# Mutations in a minibinder against peptide deformylase

Target, peptide deformylase: MATLPLTYKDRDPILREEAKSVDAAWLRSEVGQQLVEDMIETMYHERGVGLAAPQIGESIRLIIVDPGHGRAEVIANPELEILNEKEDVGEEGCLSIPGNWGRVPRAKKLRVTGLDRNGNDISFVVKGFHARVYQHEVDHLNGTLIVDRFLSDD

Starting binder, 88 residues: GFFFFPKGDHESLDGLKSVDVDVVEIKPGIYNAKITLNFDDGTTQVRRVKDIQDIEDFLEGVRAQVRVDAMYQKQEIPVNIRYVDELQ

Modelled complex:
């Protein structure tokens, strides 16, 4: 396993790209599994609770989340279905935007679907902070950053 | 990548020893909080958060970040939560 260099908002245009879908056969390959392991190590090394592949220079739809359970959740081709229209405003920082925090509204409950690290279909419900992290990471796959969502202070 | 505490050109989170969270309810169901990060070298960092609408989700975020830091440092980092009448 190796840590990978981060990409940054003001330097790296990849963070504004629409990321490409991940092929399940590629994900299962030695190369795909090595990237998954390197992303997990990078997330923990950088003290993140989530990481998206564009943040380490790969324009693909692959995310890692650990909302404090000590077990990294690996999702390829994630899709989010909002299950409750209620939103909550919470503070967010981004590894790719150091020194910049703000208040971001997020849905409180959603279903995550996609492929697990072995390329198998997975579906589960997340809520609260866990749901906030997934929305943050999936935004990266669509070229959206927290600076696009910050609430005005006026 | 999501993270909850200050990092970057200000200070590293290396040596984080404990976290204190002081919480005040300023209106029914609305909270302000003061997060104090205490480091092994005796220094501290303070972050203040206003108008928290879901205190349980906020505290879940604090605990999640501390857990990730504890895994990285391979040591426990206690989180002490206190509900107070006013923030200092």
């Amino acid at each position: 396993m190796a840590t990978l260099p981060l990409t940054y908002k003001d330097r790296d245009p990849i963070l504004r790209e629409e990321a490409k879908s991940v092929d399940a056969a590629w994900l299962r390959s030695e190369v795909g599994q090595q990237l998954v392991e390197d992303m997990i190590e990078t997330m923990y090394h950088e003290r993140g609770v989530g990481l998206a592949a564009p943040q380490i220079g790969e324009s693909i739809r692959l995310i890692i989340v650990d909302p404090g359970h000590g077990r990294a959740e690996v999702i390829a081709n994630p899709e989010l279905e909002i299950l409750n229209e209620k939103e909550d405003v919470g503070e967010e920082g981004c590894l790719s935007i150091p020194g910049n925090w703000g208040r971001v509204p997020r849905a409180k409950k959603l279903r995550v679907t996609g492929l697990d690290r072995n390329g198998n279909d997975i579906s589960f419900v997340v809520k609260g902070f866990h749901a906030r992290v997934y929305q943050h990471e999936v935004d990266h796959l669509n070229g959206t950053l927290i600076v696009d969502r910050f609430l005005s202070d006026d | 990548g999501f993270f909850f505490f200050p990092k970057g050109d200000h200070e590293s989170l290396d040596g984080l020893k404990s976290v204190d969270v002081d919480v005040v309810e300023i209106k029914p169901g609305i909270y302000n909080a003061k997060i104090t990060l205490n480091f092994d070298d005796g220094t501290t960092q303070v972050r203040r958060v206003k108008d928290i609408q879901d205190i349980e989700d906020f505290l879940e975020g604090v605990r999640a970040q501390v857990r990730v830091d504890a895994m990285y440092q391979k040591q426990e980092i206690p989180v002490n939560i206190r509900y107070v009448d006013e923030l200092q």

The binder's N-terminus lay in a target cleft, with Gly1 hydrogen-bonded to target Gln55, Leu95, His136, Glu137 and His140. Binder Phe2 filled a pocket lined by target Val49, Glu92, Phe129, Arg132, Val133 and His136. The binder's first helix covered the neighbouring target surface, from Phe129 to Tyr44 and Arg47. All structures and binding effects described here were computed, not measured.

Each round was compared with the template, the best design up to that point.

## Round 1: phenylalanine 3 to glutamine, valine 68 to alanine

Compared with the starting binder, these mutations were predicted to enhance affinity, and both entered the template. Gln3 kept the backbone hydrogen bond to target Gly93 and added bonds to the backbone of target Glu46 and Arg47, which a phenyl ring cannot make. Ala68 still rested against target Arg47. This round alone could not apportion the gain.

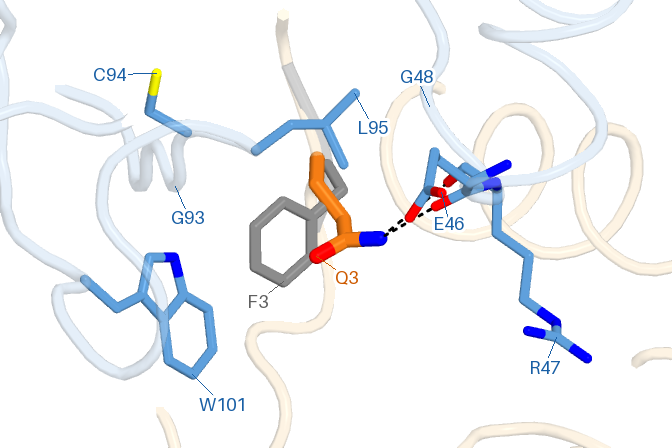
Phenylalanine 3 to glutamine, with the old side chain gray, the new one orange, and target residues including Glu46, Arg47 and Gly93 blue. Here and below, any dashes link polar atoms that lie close in one sampled model; the text follows the consensus of the predictions, so the two can differ.

## Round 2: glycine 1 to arginine, lysine 50 to glutamine

Introducing this pair sharply lowered predicted affinity, and the template was kept. Arg1 reached target Glu46 but lost glycine's hydrogen bonds to target Leu95, Glu137 and His140, suggesting that a long side chain unseated the terminus. Binder position 50 had little contact to lose.

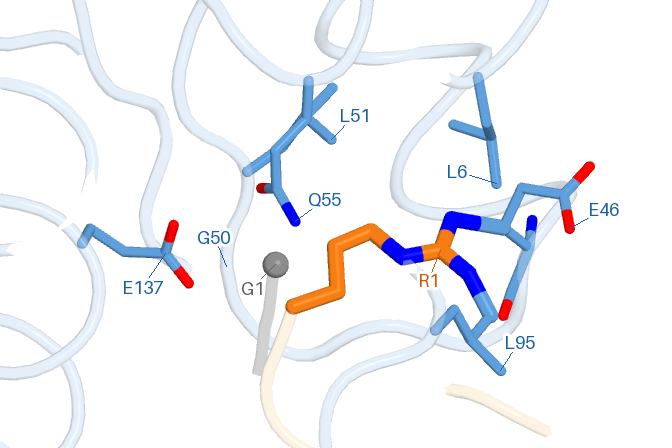
Glycine 1 to arginine, with target Glu46, Gln55, Leu95 and Glu137.

## Round 3: alanine 64 to threonine, alanine 68 to aspartate

Applied to the template, these mutations disfavored modelled binding and were dropped. Thr64 added contacts with target Val49 and Gly68, while Asp68 left target Arg47 and lay beside target Asp66. Repulsion between the two carboxylates was a plausible cost, although the threonine could also have contributed.

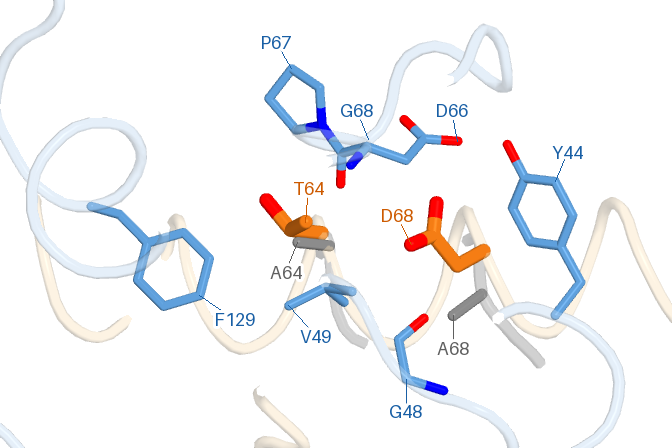
Alanine 64 to threonine and alanine 68 to aspartate, with target Val49, Asp66, Pro67 and Phe129.

## Round 4: glycine 1 to glutamine, proline 6 to leucine

With these two mutations, predicted binding fell steeply, and neither was kept. Gln1 lost the terminal hydrogen bonds and only grazed target Gly93, while Leu6 gave up proline's contact with target Trp101. Binder Phe2 and Gln3 also lost hydrogen bonds, suggesting that the whole segment had shifted.

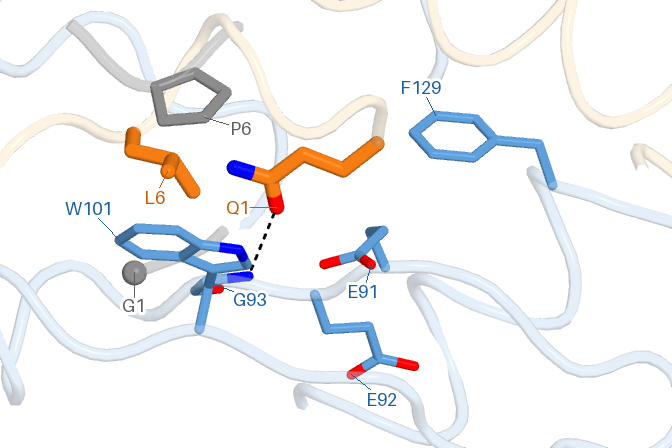
Glycine 1 to glutamine and proline 6 to leucine, with the old binder overlaid on the new pose near target Gly93 and Trp101.

## Round 5: phenylalanine 2 to methionine, aspartate 57 to threonine

The model suggested that this pair left affinity higher than before, and both mutations joined the template. The flexible, nonpolar Met2 touched the same pocket residues as phenylalanine. Thr57 removed a negative charge near target Asp88 and reached target Phe129, whose backbone gained a hydrogen bond from binder Glu60. Either pocket fit or relief of repulsion could have explained the gain.

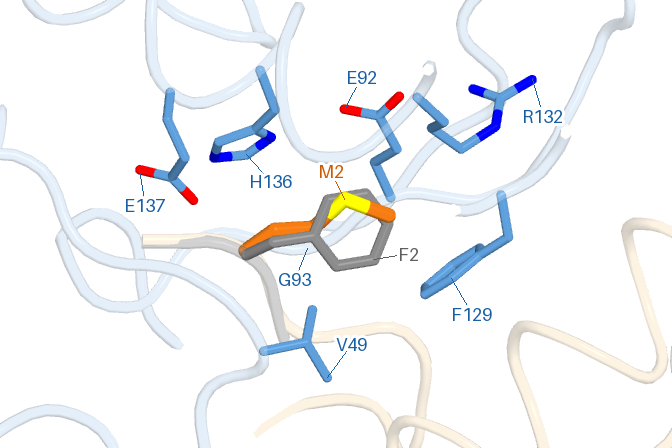
Phenylalanine 2 to methionine, with target Val49, Phe129, Arg132 and His136.

## Round 6: glycine 1 to glutamate, methionine 71 to tyrosine

Compared with the template, these mutations were predicted to reduce affinity greatly and were discarded. Glu1 kept most terminal hydrogen bonds but lost the one to target Leu95. It also brought a charge against target Leu51 and Leu95, where shedding water was probably costly. Tyr71 touched target Tyr44 but no longer Gly70.

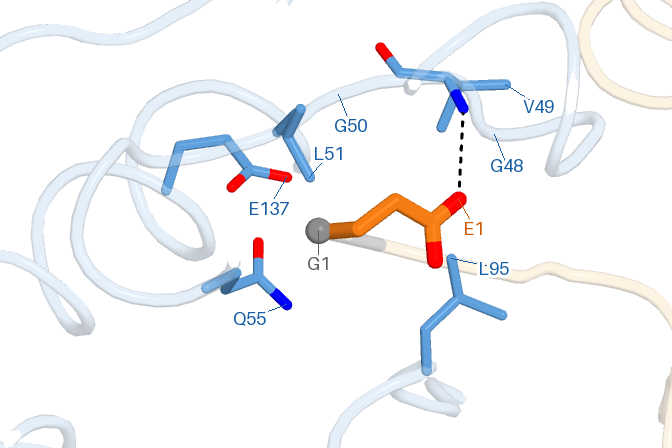
Glycine 1 to glutamate, with target Gly48, Val49, Leu51 and Leu95.

## Round 7: glutamate 60 to methionine, tyrosine 72 to aspartate

Introducing these mutations lowered computed affinity substantially, so the template stood. Met60 stayed against target Phe129 but lost the hydrogen bond to its backbone. Asp72 retained tyrosine's neighbours and formed a salt bridge with target Arg47. That ion pair apparently could not offset losing the hydrogen bond, the broad aromatic surface, or both.

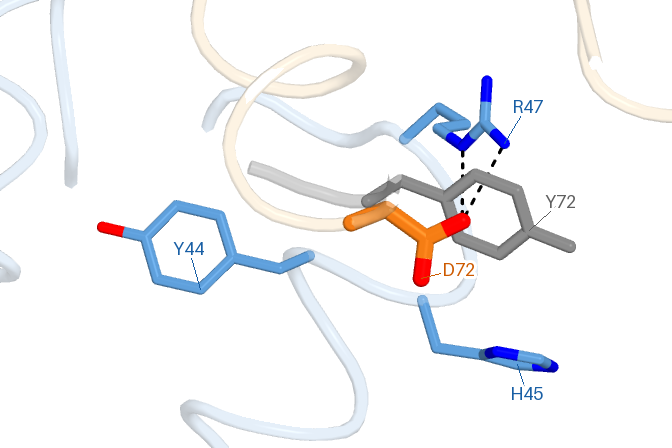
Tyrosine 72 to aspartate, with target Tyr44, His45 and Arg47.

## Round 8: proline 6 to tryptophan, alanine 68 to histidine

Applied to the template, this pair strongly disfavored predicted binding and was set aside. Trp6, like the template's proline, only brushed target Trp101. His68 exchanged target Arg47 for contacts with Tyr44, Gly48, Val49 and Asp66, while binder Ala64 and Arg67 lost their packing against target Pro67 and Gly70, respectively. The larger ring may have displaced the helix despite its new contacts.

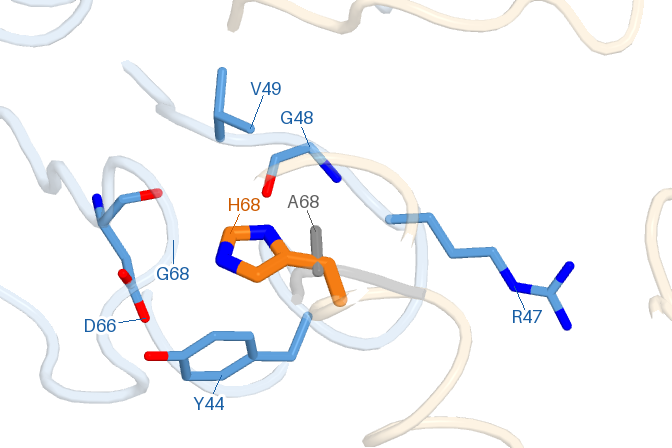
Alanine 68 to histidine, with target Tyr44, Gly48, Val49 and Asp66.

## Round 9: glycine 1 to histidine, tyrosine 72 to threonine

Modelled binding went down sharply with these mutations, and neither was retained. His1 pressed against target Gly48, Gly50 and Leu51 and lost the backbone bond to target Leu95, consistent with crowding in the cleft. Thr72 bonded to the backbone of target Tyr44 but lacked the ring's packing against that residue and target His45.

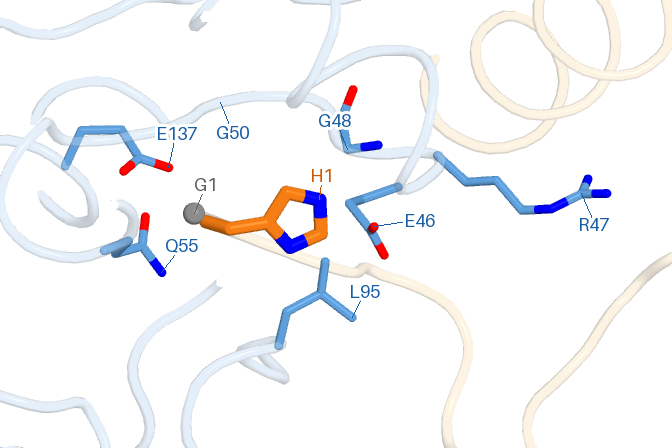
Glycine 1 to histidine, with target Gly48, Gly50, Gln55 and Leu95.

## Round 10: methionine 2 to tyrosine, histidine 10 to glutamate

The model suggested that these mutations left affinity about where it was, and the template was unchanged. Tyr2 kept the pocket contacts and added hydrogen bonds to the backbone of target Gly50 and Glu91. Neither residue at binder position 10 engaged the target consistently. The pocket therefore seemed to accept aromatic and flexible side chains alike.

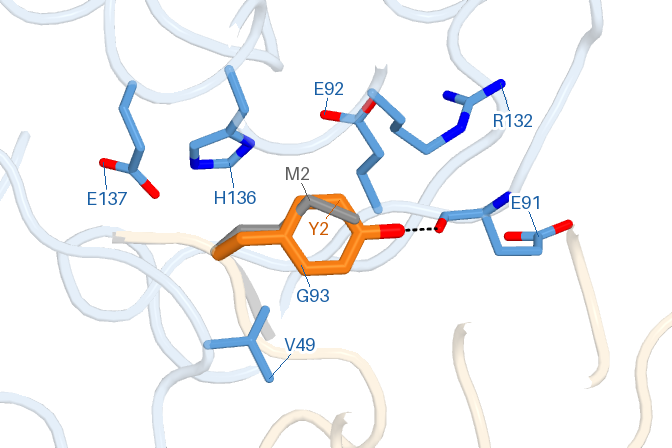
Methionine 2 to tyrosine, with target Val49, Glu91, Arg132 and His136.

## Round 11: glycine 1 to arginine, aspartate 14 to methionine

Relative to the template, this pair was predicted to reduce affinity severely and was rejected. Arg1 lost glycine's hydrogen bonds, its backbone bonding to target His136 instead. Met14 gave up the salt bridge to target Arg47. Two separate anchors were thus disturbed, and either loss could have mattered.

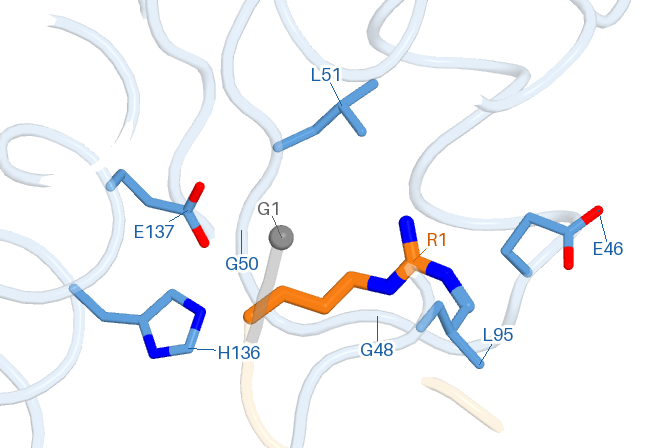
Glycine 1 to arginine, with target Glu46, Gly48, Leu95 and His136.

## Round 12: methionine 2 to serine

Introducing methionine 2 to serine lowered predicted affinity, so methionine stayed. Ser2 gained a side-chain hydrogen bond to target Glu137 but packed only against target His136. With no second mutation involved, the result suggested that filling this pocket was worth more than an added polar contact.

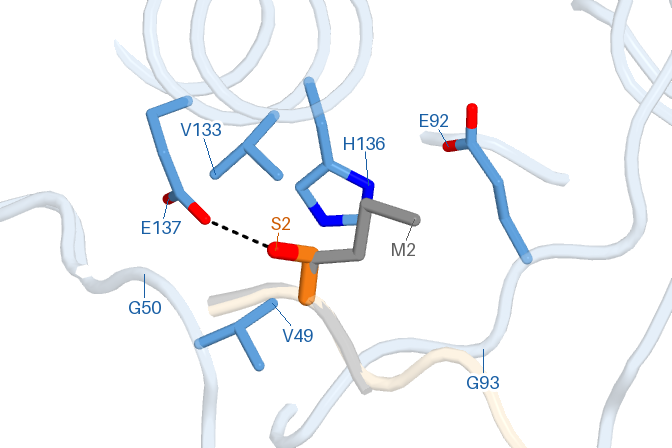
Methionine 2 to serine, with target Val49, Val133, His136 and Glu137.

## Round 13: methionine 2 to tyrosine, alanine 68 to tyrosine

Applied together, these mutations strongly disfavored computed binding and were dropped. Tyr2 made the same contacts as in the roughly neutral round 10, which pointed to Tyr68 as the likely cause. Although Tyr68 bonded to the backbone of target Tyr44 and His45, binder Gln3 and Leu13 lost hydrogen bonds to the target's Arg47 loop, suggesting that its bulk disturbed nearby contacts.

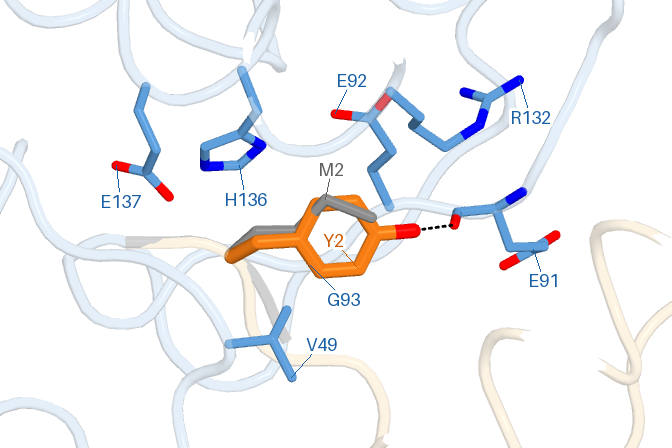
Methionine 2 to tyrosine, with target Glu91, Glu92, Arg132 and His136.

## Round 14: glutamine 3 to phenylalanine

With glutamine 3 to phenylalanine, predicted binding stayed about level, and the template kept glutamine. Phe3 traded hydrogen bonds to target Glu46 and Arg47 for packing against target Gly93, Cys94 and Trp101, while its backbone bond to Gly93 persisted. This reversion suggested that Ala68 had supplied the gain in round 1, although the template had since changed.

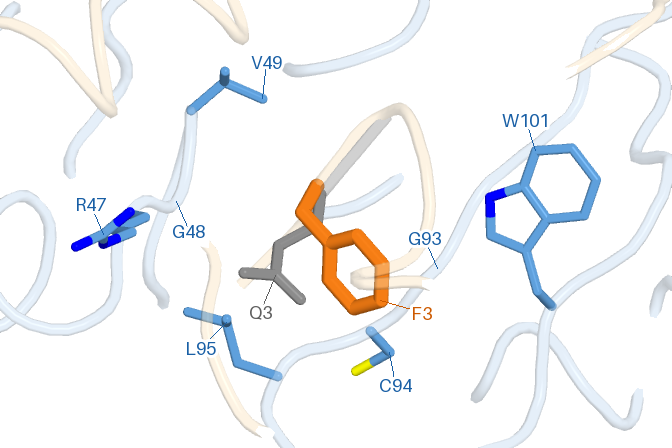
Glutamine 3 to phenylalanine, with target Gly93, Cys94, Leu95 and Trp101.

## Round 15: glycine 61 to alanine, alanine 64 to leucine

The model suggested that this pair left affinity far lower than before, and neither mutation was kept. Ala61 made fuller contact with target Phe129, and Leu64 added target Gly68. However, binder Asp54 lost its salt bridge to target Lys108, and binder Gln3 and Leu13 their bonds to target Arg47. Extra bulk on this helix face may have shifted the binder.

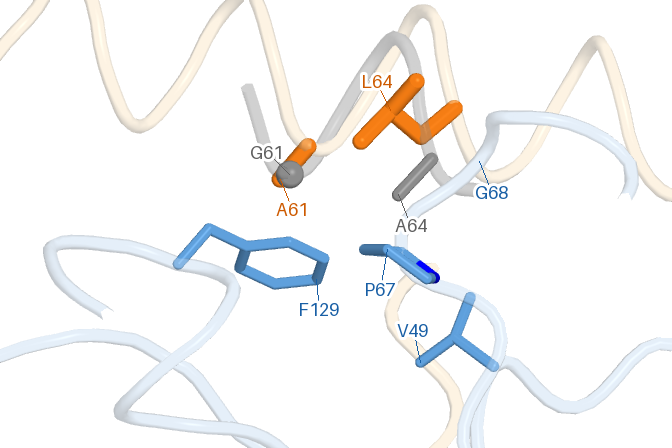
Glycine 61 to alanine and alanine 64 to leucine, with target Val49, Pro67, Gly68 and Phe129.

## Round 16: aspartate 69 to tyrosine

Aspartate 69 to tyrosine was predicted to enhance affinity over the template and was carried forward. Tyr69 packed against target Arg47 where aspartate had formed a salt bridge. Aromatic rings pair well with arginine's flat guanidinium group, and binder Asp14 still supplied a countercharge, so packing was plausibly more useful than another carboxylate.

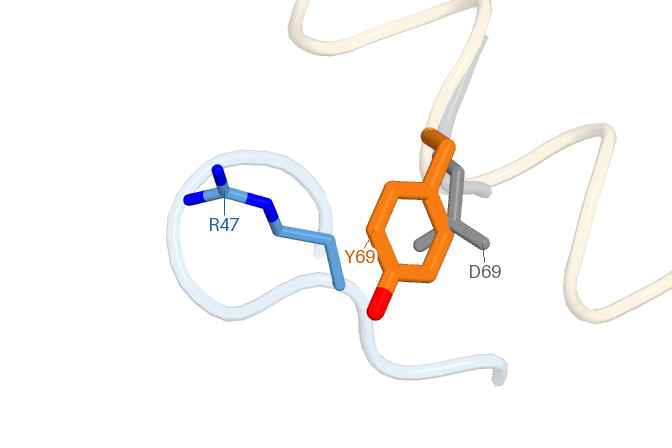
Aspartate 69 to tyrosine, with target Arg47.

## Round 17: methionine 71 to aspartate

Introducing methionine 71 to aspartate greatly lowered predicted affinity, and methionine was retained. Met71 had lain against target Tyr44 and Gly70, whereas Asp71 scarcely reached Gly70. Binder Phe4 and Arg67 also lost contact with target Phe129 and Gly70, respectively. A short, charged side chain seemed poorly suited to covering this aromatic patch.

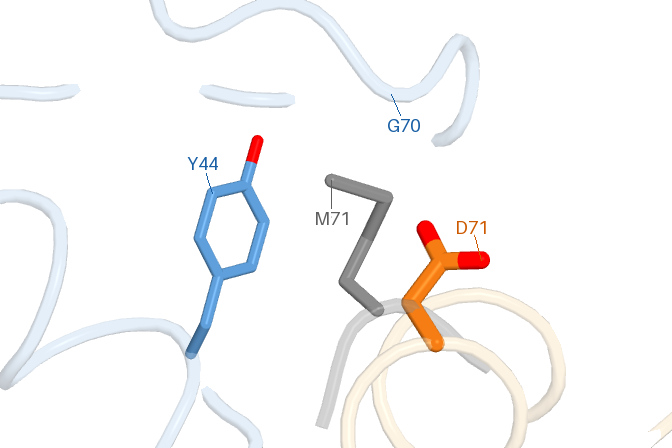
Methionine 71 to aspartate, with target Tyr44 and Gly70.

## The resulting design

The best design came from round 16 and was predicted to bind far better than the starting binder, with a confidently modelled interface. It carried phenylalanine 2 to methionine, phenylalanine 3 to glutamine, aspartate 57 to threonine, valine 68 to alanine and aspartate 69 to tyrosine.

Final binder: GMQFFPKGDHESLDGLKSVDVDVVEIKPGIYNAKITLNFDDGTTQVRRVKDIQDIETFLEGVRAQVRAYAMYQKQEIPVNIRYVDELQ

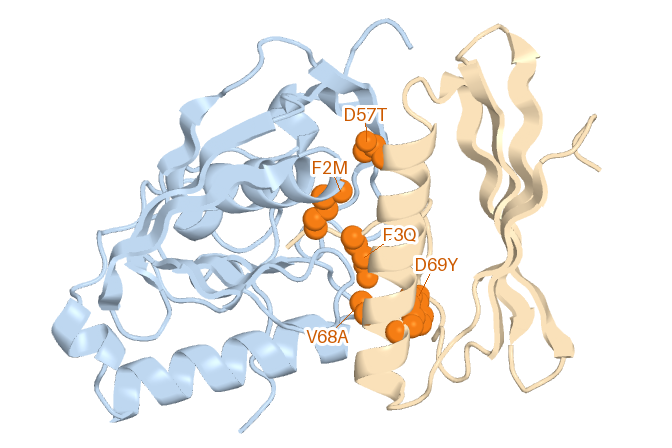
The whole final complex, with the target pale blue, the binder pale orange, and side chains that differ from the start as orange spheres.

## What the predictions favored

In the cleft, the predictions favored glycine at binder position 1, its backbone bonded to target Gln55, Leu95, Glu137 and His140. Every design that replaced it fared far worse, although each carried a second mutation. Position 2 called for a large, mostly nonpolar side chain: methionine, phenylalanine and tyrosine filled the pocket, whereas serine did not. Position 3 accepted glutamine or phenylalanine, both keeping the backbone bond to target Gly93.

Along the binder's helix, the predictions favored small residues at positions 61, 64 and 68, with the clearest evidence at 68. Larger side chains suited the positions beyond, notably Tyr69 against target Arg47 and Met71 against target Tyr44. Paired mutations gave weaker support for binder Thr57 and Glu60 beside target Phe129, and for binder Asp14 and Tyr72 beside target Arg47.

The features to avoid were a bulky side chain at the N-terminus, an underfilled pocket, bulk on the close-fitting helix face, and carboxylates near target Asp66 or Asp88 or in place of the side chains covering target Tyr44. Added hydrogen bonds or salt bridges did not reliably improve predicted binding when existing contacts were lost.